A tyrosine on a helix near the C-terminus, followed one turn later by two arginines, is the landmark of this site. The target is a bacterial RelE-like cytotoxic translational repressor from a toxin-antitoxin system.

Target sequence: MAYTSTVKYAPMSLVEMPEFTERAEELLSEEQCYELLTHIAQNPECGDVMPGTGGVRKLRWALAGKGKRGGARVIYYYHDRHMPILLITMYPKSAKRDLSQAEKNELKKLMPVLVTTYKSRRRGER

Starting 66-residue minibinder: MKIKIKDKNGKEVYILRLKGKKKFSKEGLDAVLSLMLLVAKKEDPKIIKEYAKKYNFEVYKIYIEE

The predicted pose of the binder on its target:
Amino acid sequence: MAYTSTVKYAPMSLVEMPEFTERAEELLSEEQCYELLTHIAQNPECGDVMPGTGGVRKLRWALAGKGKRGGARVIYYYHDRHMPILLITMYPKSAKRDLSQAEKNELKKLMPVLVTTYKSRRRGER
Amino acid sequence: MKIKIKDKNGKEVYILRLKGKKKFSKEGLDAVLSLMLLVAKKEDPKIIKEYAKKYNFEVYKIYIEE
């Protein structure tokens, strides 16, 4: 073996929106939340990009003892290593199968603005 | 609910929790961006905490092995 099968980046800081925090508290114990946050911080590209959202990702997360149907979905945004990850919302698989088209359209409008503004401020431009 | 820190070994990572009922709006976006920038520039933790309090964020630090 020339190298390990996984290349990990330095862990990313996270920003939680209120809906994510509220749903995570409903669905996860403190320890389970720590495991989820650690996983995303270490593996920012672990979720699949959702088409039509401007790059928002959906991560399927298994809940212990729940089997295939007991999972949850975590909706988050990752741009690059220079920008903290944004945790948008979370929901159990049983409650929602996908974001609505209206929700996807709103994310598509907001994500480019977030990235452009962040990069401008990081460079000192206003 | 607070996240308990088990071990202070590893890379220091911030978790910033926006409080309140604001949706992802222009006002909320500005607060998020400002905190993201402070964290990314590795500002003094006291400055990050003061700013987070002003904009109704909770700040947690965790330690993650690389």

The binder lays its first helix against that landmark, target Tyr118, Arg121 and Arg122. Its first strand pairs with the target strand running from Leu14 to Glu16, and its second strand lies along target Tyr34, Thr38 and Gln42. Every structure here, and every gain, loss or tie, is a computational estimate rather than a measurement. Each candidate is made from, and compared with, the best design so far, called the template.

## Candidate 1

Here Leu16Ile, Leu37Val and Ala40Ser are examined, and together they enhance predicted binding. Ile16 in the first strand and Val37 in the helix preserve their predecessors' contacts. The clearest change is at position 40, where alanine only grazes the target but serine hydrogen-bonds to target Tyr118, Arg122 and the backbone of His82. A small hydroxyl seems well suited to this polar corner, although its contribution is not isolated. All three substitutions enter the template.

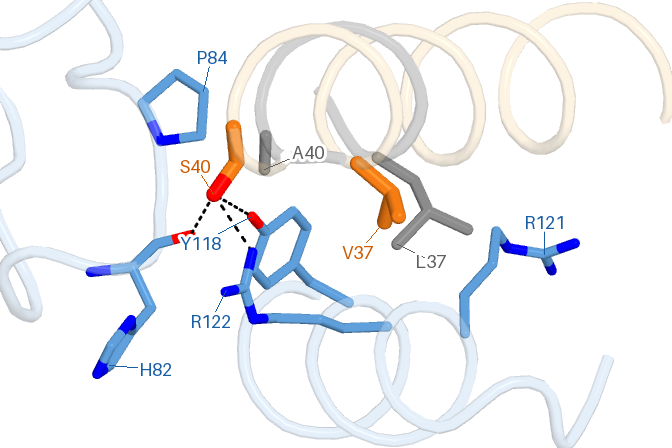
Leu37Val and Ala40Ser near target His82, Tyr118, Arg121 and Arg122, with old side chains in gray, new ones in orange and target residues in blue. Only one of the repeated predictions is pictured each time, with dashes for its possible hydrogen bonds; a bond that most other predictions lack is treated as absent in the text.

## Candidate 2

When Ile15Phe, Lys41Gln, Ile62Lys and Ile64Tyr are modeled, the complex is strongly destabilized. Phe15 reaches target Tyr34 and Ala41, and Lys62 trades packing on target Tyr34 for a salt bridge with Glu30. However, Tyr64 loses the isoleucine's hold on target Pro11, Thr38 and Gln42, and Gln41 drops the hydrogen bond to the target's Arg122 backbone. The binder shifts, perhaps because the two rings need more room than is available.

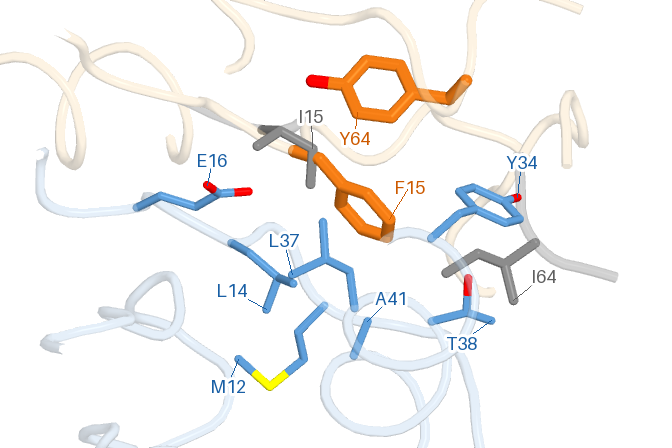
Ile15Phe and Ile64Tyr with target Leu14, Tyr34, Leu37, Thr38 and Ala41.

## Candidate 3

Lys21Arg, Phe24Leu and Glu66Gln in the binder produce tighter predicted binding than the template. Loop residues Arg21 and Leu24 only brush the target. At the binder's C-terminus, Gln66 hydrogen-bonds to the backbone of target Tyr9, where glutamate made only glancing contacts nearby. An amide can donate a hydrogen bond as well as accept one, which may account for part of the gain. All three are carried forward.

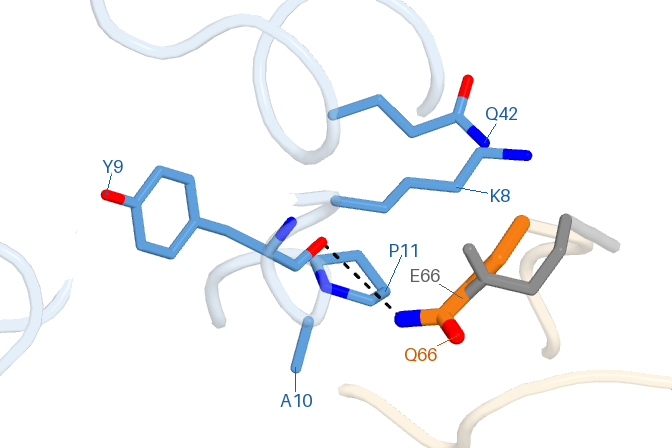
Glu66Gln beside target Lys8, Tyr9 and Pro11.

## Candidate 4

Under Lys4Arg, Lys11Asn, Tyr14Phe and Ile16Val, computed affinity moves sharply downward. Phe14 and Val16 keep the strand pairing, which uses backbone atoms, Asn11 still rests on target Pro11, and Arg4 is peripheral. Farther off, binder Met36 loses target Leu86 and binder Ser40 loses target His82. These modest changes do not explain so large a drop.

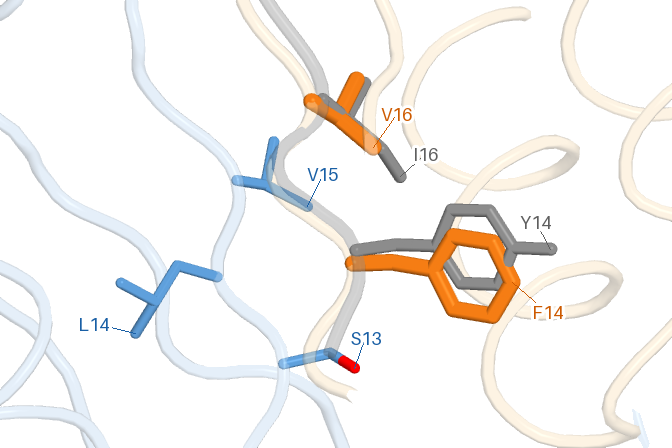
Ile16Val and Tyr14Phe along target Ser13, Leu14 and Val15.

## Candidate 5

Due to Val13Leu, Met36Gln and Tyr60Met, the modeled interaction is severely undermined. Met36, on the binder helix, sits in a hydrophobic pocket formed by target Val15, Met83, Pro84, Leu86 and Tyr118. Glutamine retains only Pro84 and hydrogen-bonds to target Ser13 instead, suggesting that its polar tip is a poor match for the pocket. Leu13 moves off target Pro11, Met60 makes no lasting contact, and the binder settles in a different position.

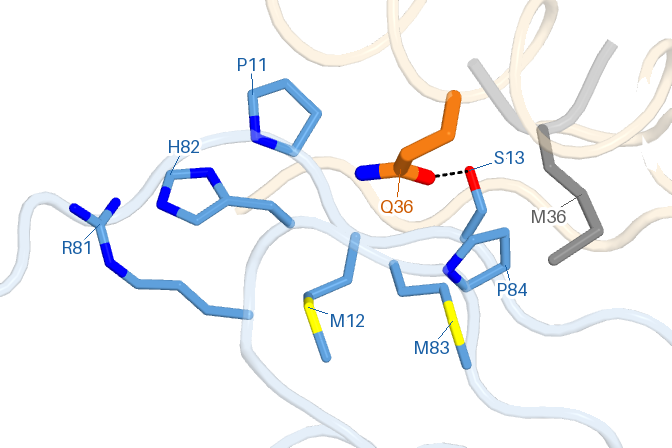
Met36Gln near target Ser13, Met83 and Pro84.

## Candidate 6

For the Arg17Asn, Val32Ile and Gln66Arg variant, predicted affinity falls steeply. Binder Arg17 forms a salt bridge with target Glu16, which the short, neutral asparagine cannot replace. Arg66 gives up the bond to target Tyr9, while Ile32 remains as marginal as valine. Backbone bonds from binder Leu18 to target Glu16 and from binder Glu65 to target Gln42 also vanish, so both strands appear to loosen.

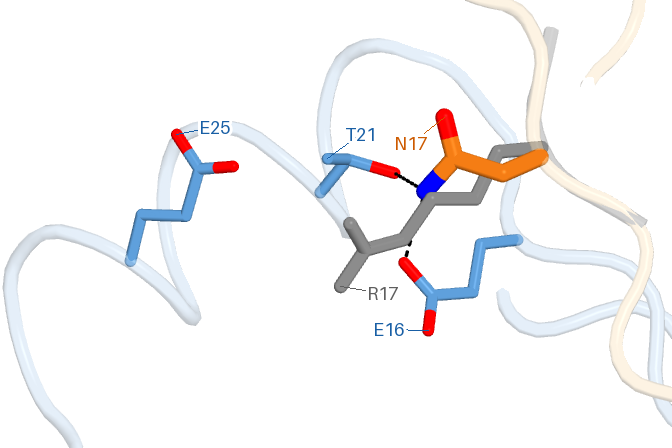
Arg17Asn with target Glu16, Thr21 and Glu25.

## Candidate 7

Here Lys41His, Ile62Tyr, Ile64Leu and Gln66Met are examined, and predicted binding is greatly diminished. His41 and Tyr62 keep the contacts of the residues they replace. Leu64 loses target Gln42, and nonpolar Met66 leans on target Pro11 in place of bonding to Tyr9. Binder Glu65 also releases target Gln42, and binder Ser40 loses two hydrogen bonds. The cost may come from these scattered losses adding up.

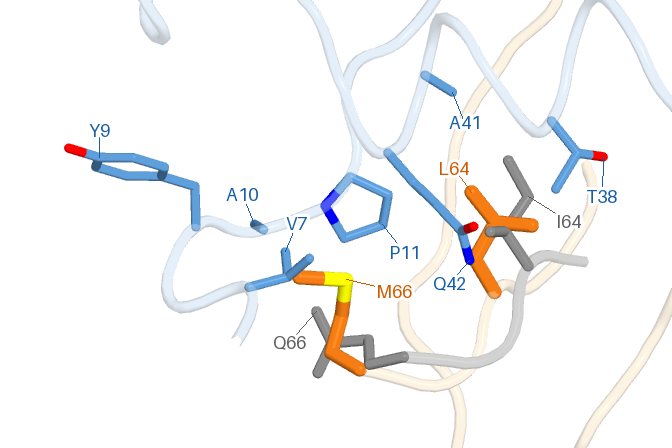
Ile64Leu and Gln66Met near target Tyr9, Pro11, Thr38 and Gln42.

## Candidate 8

When Ile3Ala, Tyr60Lys and Glu65Met are modeled, the stability of the complex is essentially unaffected. In the second strand, Lys60 replaces faint contacts with a salt bridge to target Glu30 and a hydrogen bond to Tyr34. Meanwhile, shortened Ala3 and unchanged binder Ile62 both come off that tyrosine, so gains and losses may cancel. Met65 keeps its backbone bond to target Gln42. The template stays as it is.

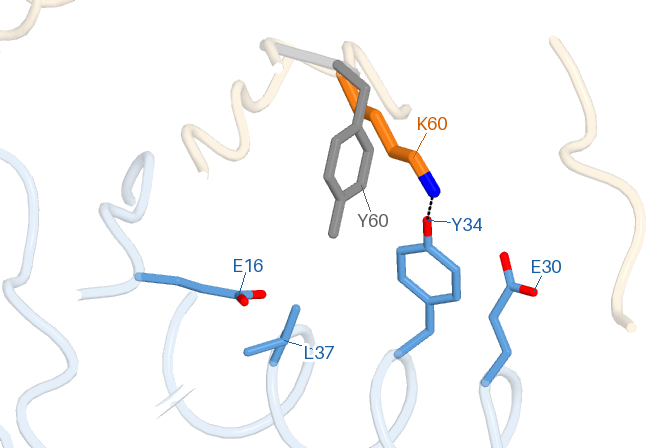
Tyr60Lys with target Glu16, Glu30, Tyr34 and Leu37.

## Candidate 9

Lys2Arg, Ile3Leu, Leu33Ile and Gln66Leu produce looser predicted binding than the template. Arg2 picks up target Glu25, Leu3 stays on target Tyr34, and Ile33 adds target Tyr118 to its packing on Leu114 and Thr117. Against this, binder Leu29 loses target Leu114, and Leu66 has no polar group to bond with target Tyr9. Extra contacts do not necessarily make a better design.

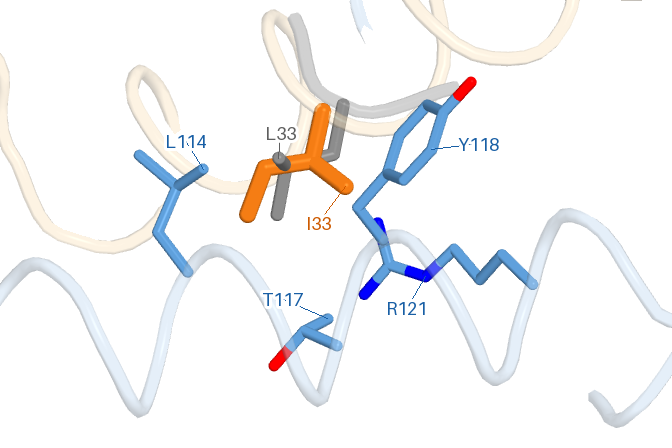
Leu33Ile against target Leu114, Thr117, Tyr118 and Arg121.

## Candidate 10

Under Lys11Tyr, Ile16Trp and Met36Trp, computed affinity moves far downward. Tyr11 and Trp16 preserve the earlier contacts, but Trp36 touches only target Ser13 and Pro84, abandoning most of the methionine's pocket. The binder shifts, and its Leu29 slides from target Leu114 to Leu110. Hydrophobicity alone seems insufficient at position 36, where a rigid double ring probably cannot follow the path of a flexible chain.

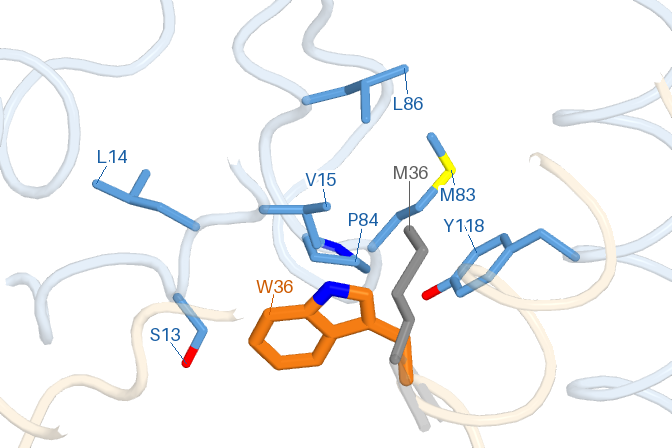
Met36Trp with target Ser13, Val15, Pro84, Leu86 and Tyr118.

## Candidate 11

Due to Lys2His, Tyr60Leu and Glu65Lys, the predicted interaction is undermined. Neither residue at position 2 engages the target, and Lys65 keeps the backbone bond to target Gln42. Leu60 loses the tyrosine's light touch on target Glu16 and Leu37, and binder Ile15 comes off target Leu14. The contacts offer no convincing explanation for the decline.

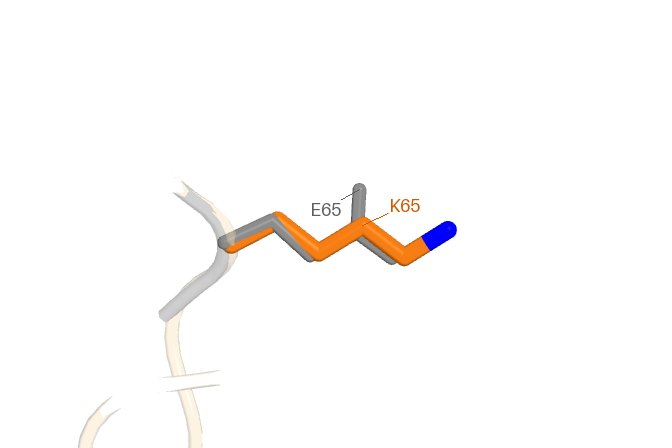
Glu65Lys, with no target residue close enough to be drawn.

## Candidate 12

For the Ile15Val, Leu18Tyr, Ser34Asp and Glu65Lys variant, predicted affinity rises. On the binder helix, Asp34 replaces serine's hydrogen bond to target Arg121 with salt bridges to Arg121 and Arg126, a natural match for this basic patch and a plausible source of the gain. The smaller Val15 releases target Leu37, which binder Ile62 now contacts. Tyr18 stays on target Pro18 but loses the backbone bond to Glu16, and binder Arg17 loses its salt bridge. Lys65 again keeps its backbone bond; having appeared in both a loss and a gain, it is unlikely to be decisive. All four join the template.

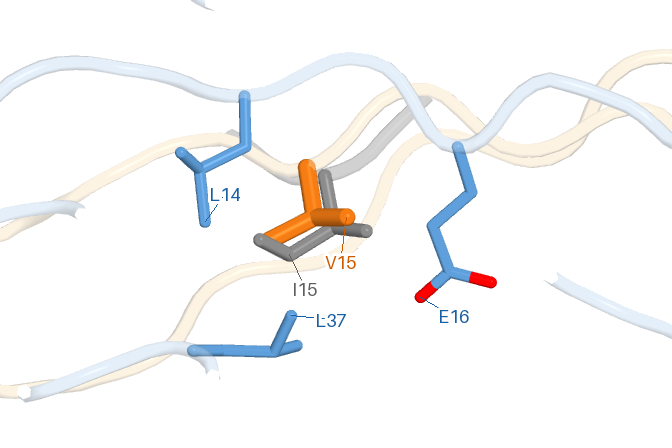
Ile15Val beside target Leu14, Glu16 and Leu37.

## Candidate 13

Here Ile5Lys, Lys41Asp and Phe57Tyr are examined, and predicted binding is diminished. Positions 5 and 57 make no stable contact before or after. Asp41 forms a salt bridge with target Arg122, but lysine's packing and its bond to that residue's backbone disappear, as does the hydrogen bond from binder Ser40 to the same arginine. Pairing charges may not pay when it displaces existing bonds.

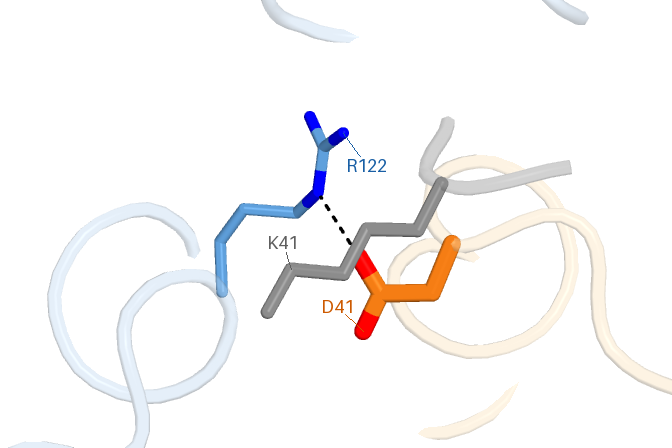
Lys41Asp next to target Arg122.

## Candidate 14

When Val15His, Leu29Phe and Val37Asp are modeled, the complex is heavily destabilized. His15 hydrogen-bonds to target Glu16 but leaves Leu14, and Phe29 trades target Leu114 for Leu110. Asp37 gains a salt bridge to target Arg121 while surrendering valine's packing on Tyr118 and Arg122. The binder shifts, and its Met36 and Ser40 lose target Tyr118 too. Position 37 appears to need a nonpolar side chain despite the arginines nearby.

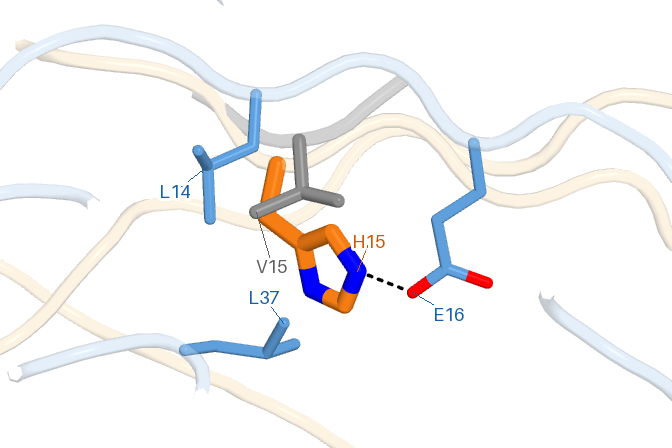
Val15His with target Leu14, Glu16 and Leu37.

## Candidate 15

Lys2His, Arg17His, Met36Tyr and Tyr60Lys produce much looser predicted binding than the template. Tyr36 touches target Ser13, His82, Met83 and Pro84 but misses Val15, Leu86 and Tyr118, again suggesting that a ring fits the pocket poorly. His17 hydrogen-bonds to target Glu16 but loses Thr21, and His2 makes no contact. Lys60 forfeits the hydrogen bond that tyrosine now makes to target Glu16, without finding the partners it had in candidate 8.

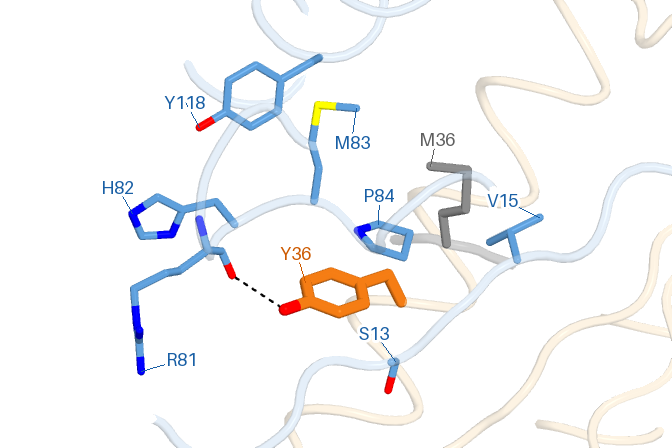
Met36Tyr among target Ser13, His82, Met83, Pro84 and Tyr118.

## Candidate 16

Under Ile16Phe, Arg17Lys and Met36Ala, computed affinity moves downward. Phe16 preserves the strand pairing, and Lys17 adds a salt bridge to target Glu25. Ala36 still touches target Pro84 and Tyr118 but cannot reach Val15, Met83 or Leu86. The drop is milder than in the other candidates altered at position 36, so underfilling the pocket may cost less than a polar or bulky occupant, though the accompanying substitutions blur the comparison.

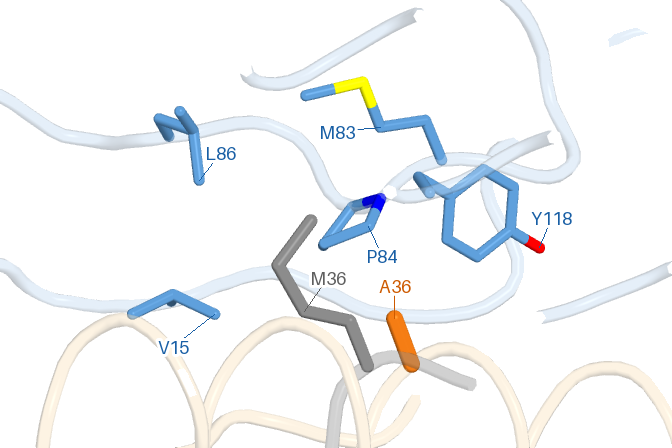
Met36Ala with target Val15, Met83, Pro84, Leu86 and Tyr118.

## What the target wants

The best design is candidate 12, which also carries the substitutions of candidates 1 and 3. It is predicted to bind far better than the starting design, with a confidently modeled interface.

Final sequence: MKIKIKDKNGKEVYVIRYKGRKKLSKEGLDAVLDLMVLVSKKEDPKIIKEYAKKYNFEVYKIYIKQ

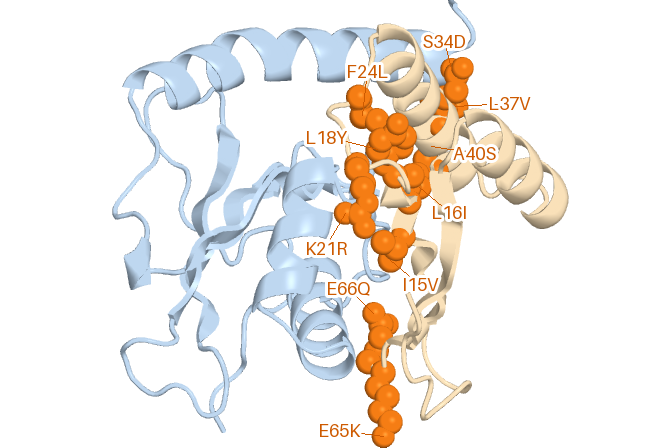
The final complex, with the target in pale blue, the binder in pale orange and side chains that differ from the start as orange spheres.

On the binder helix, the predictions favor a flexible, nonpolar methionine at 36 in the pocket beside target Tyr118, flanked by aliphatic residues at 29, 33 and 37. Around this core they favor acidic residues at 30 and 34 facing target Arg121 and Arg126, a small hydroxyl at 40, and lysine at 41 against target Arg122.

In the binder's first strand, they favor backbone pairing through positions 14 and 16, a compact aliphatic residue at 15, and arginine at 17 beside target Glu16. Toward the C-terminus, they favor isoleucines at 62 and 64, packing on target Tyr34 and Thr38 respectively, and glutamine at 66 bonding to target Tyr9.

Because substitutions always come in groups, these preferences are inferences. The predictions argue against rings at 15 and 36, against polar or undersized residues at 36, and against new salt bridges bought at the expense of existing packing.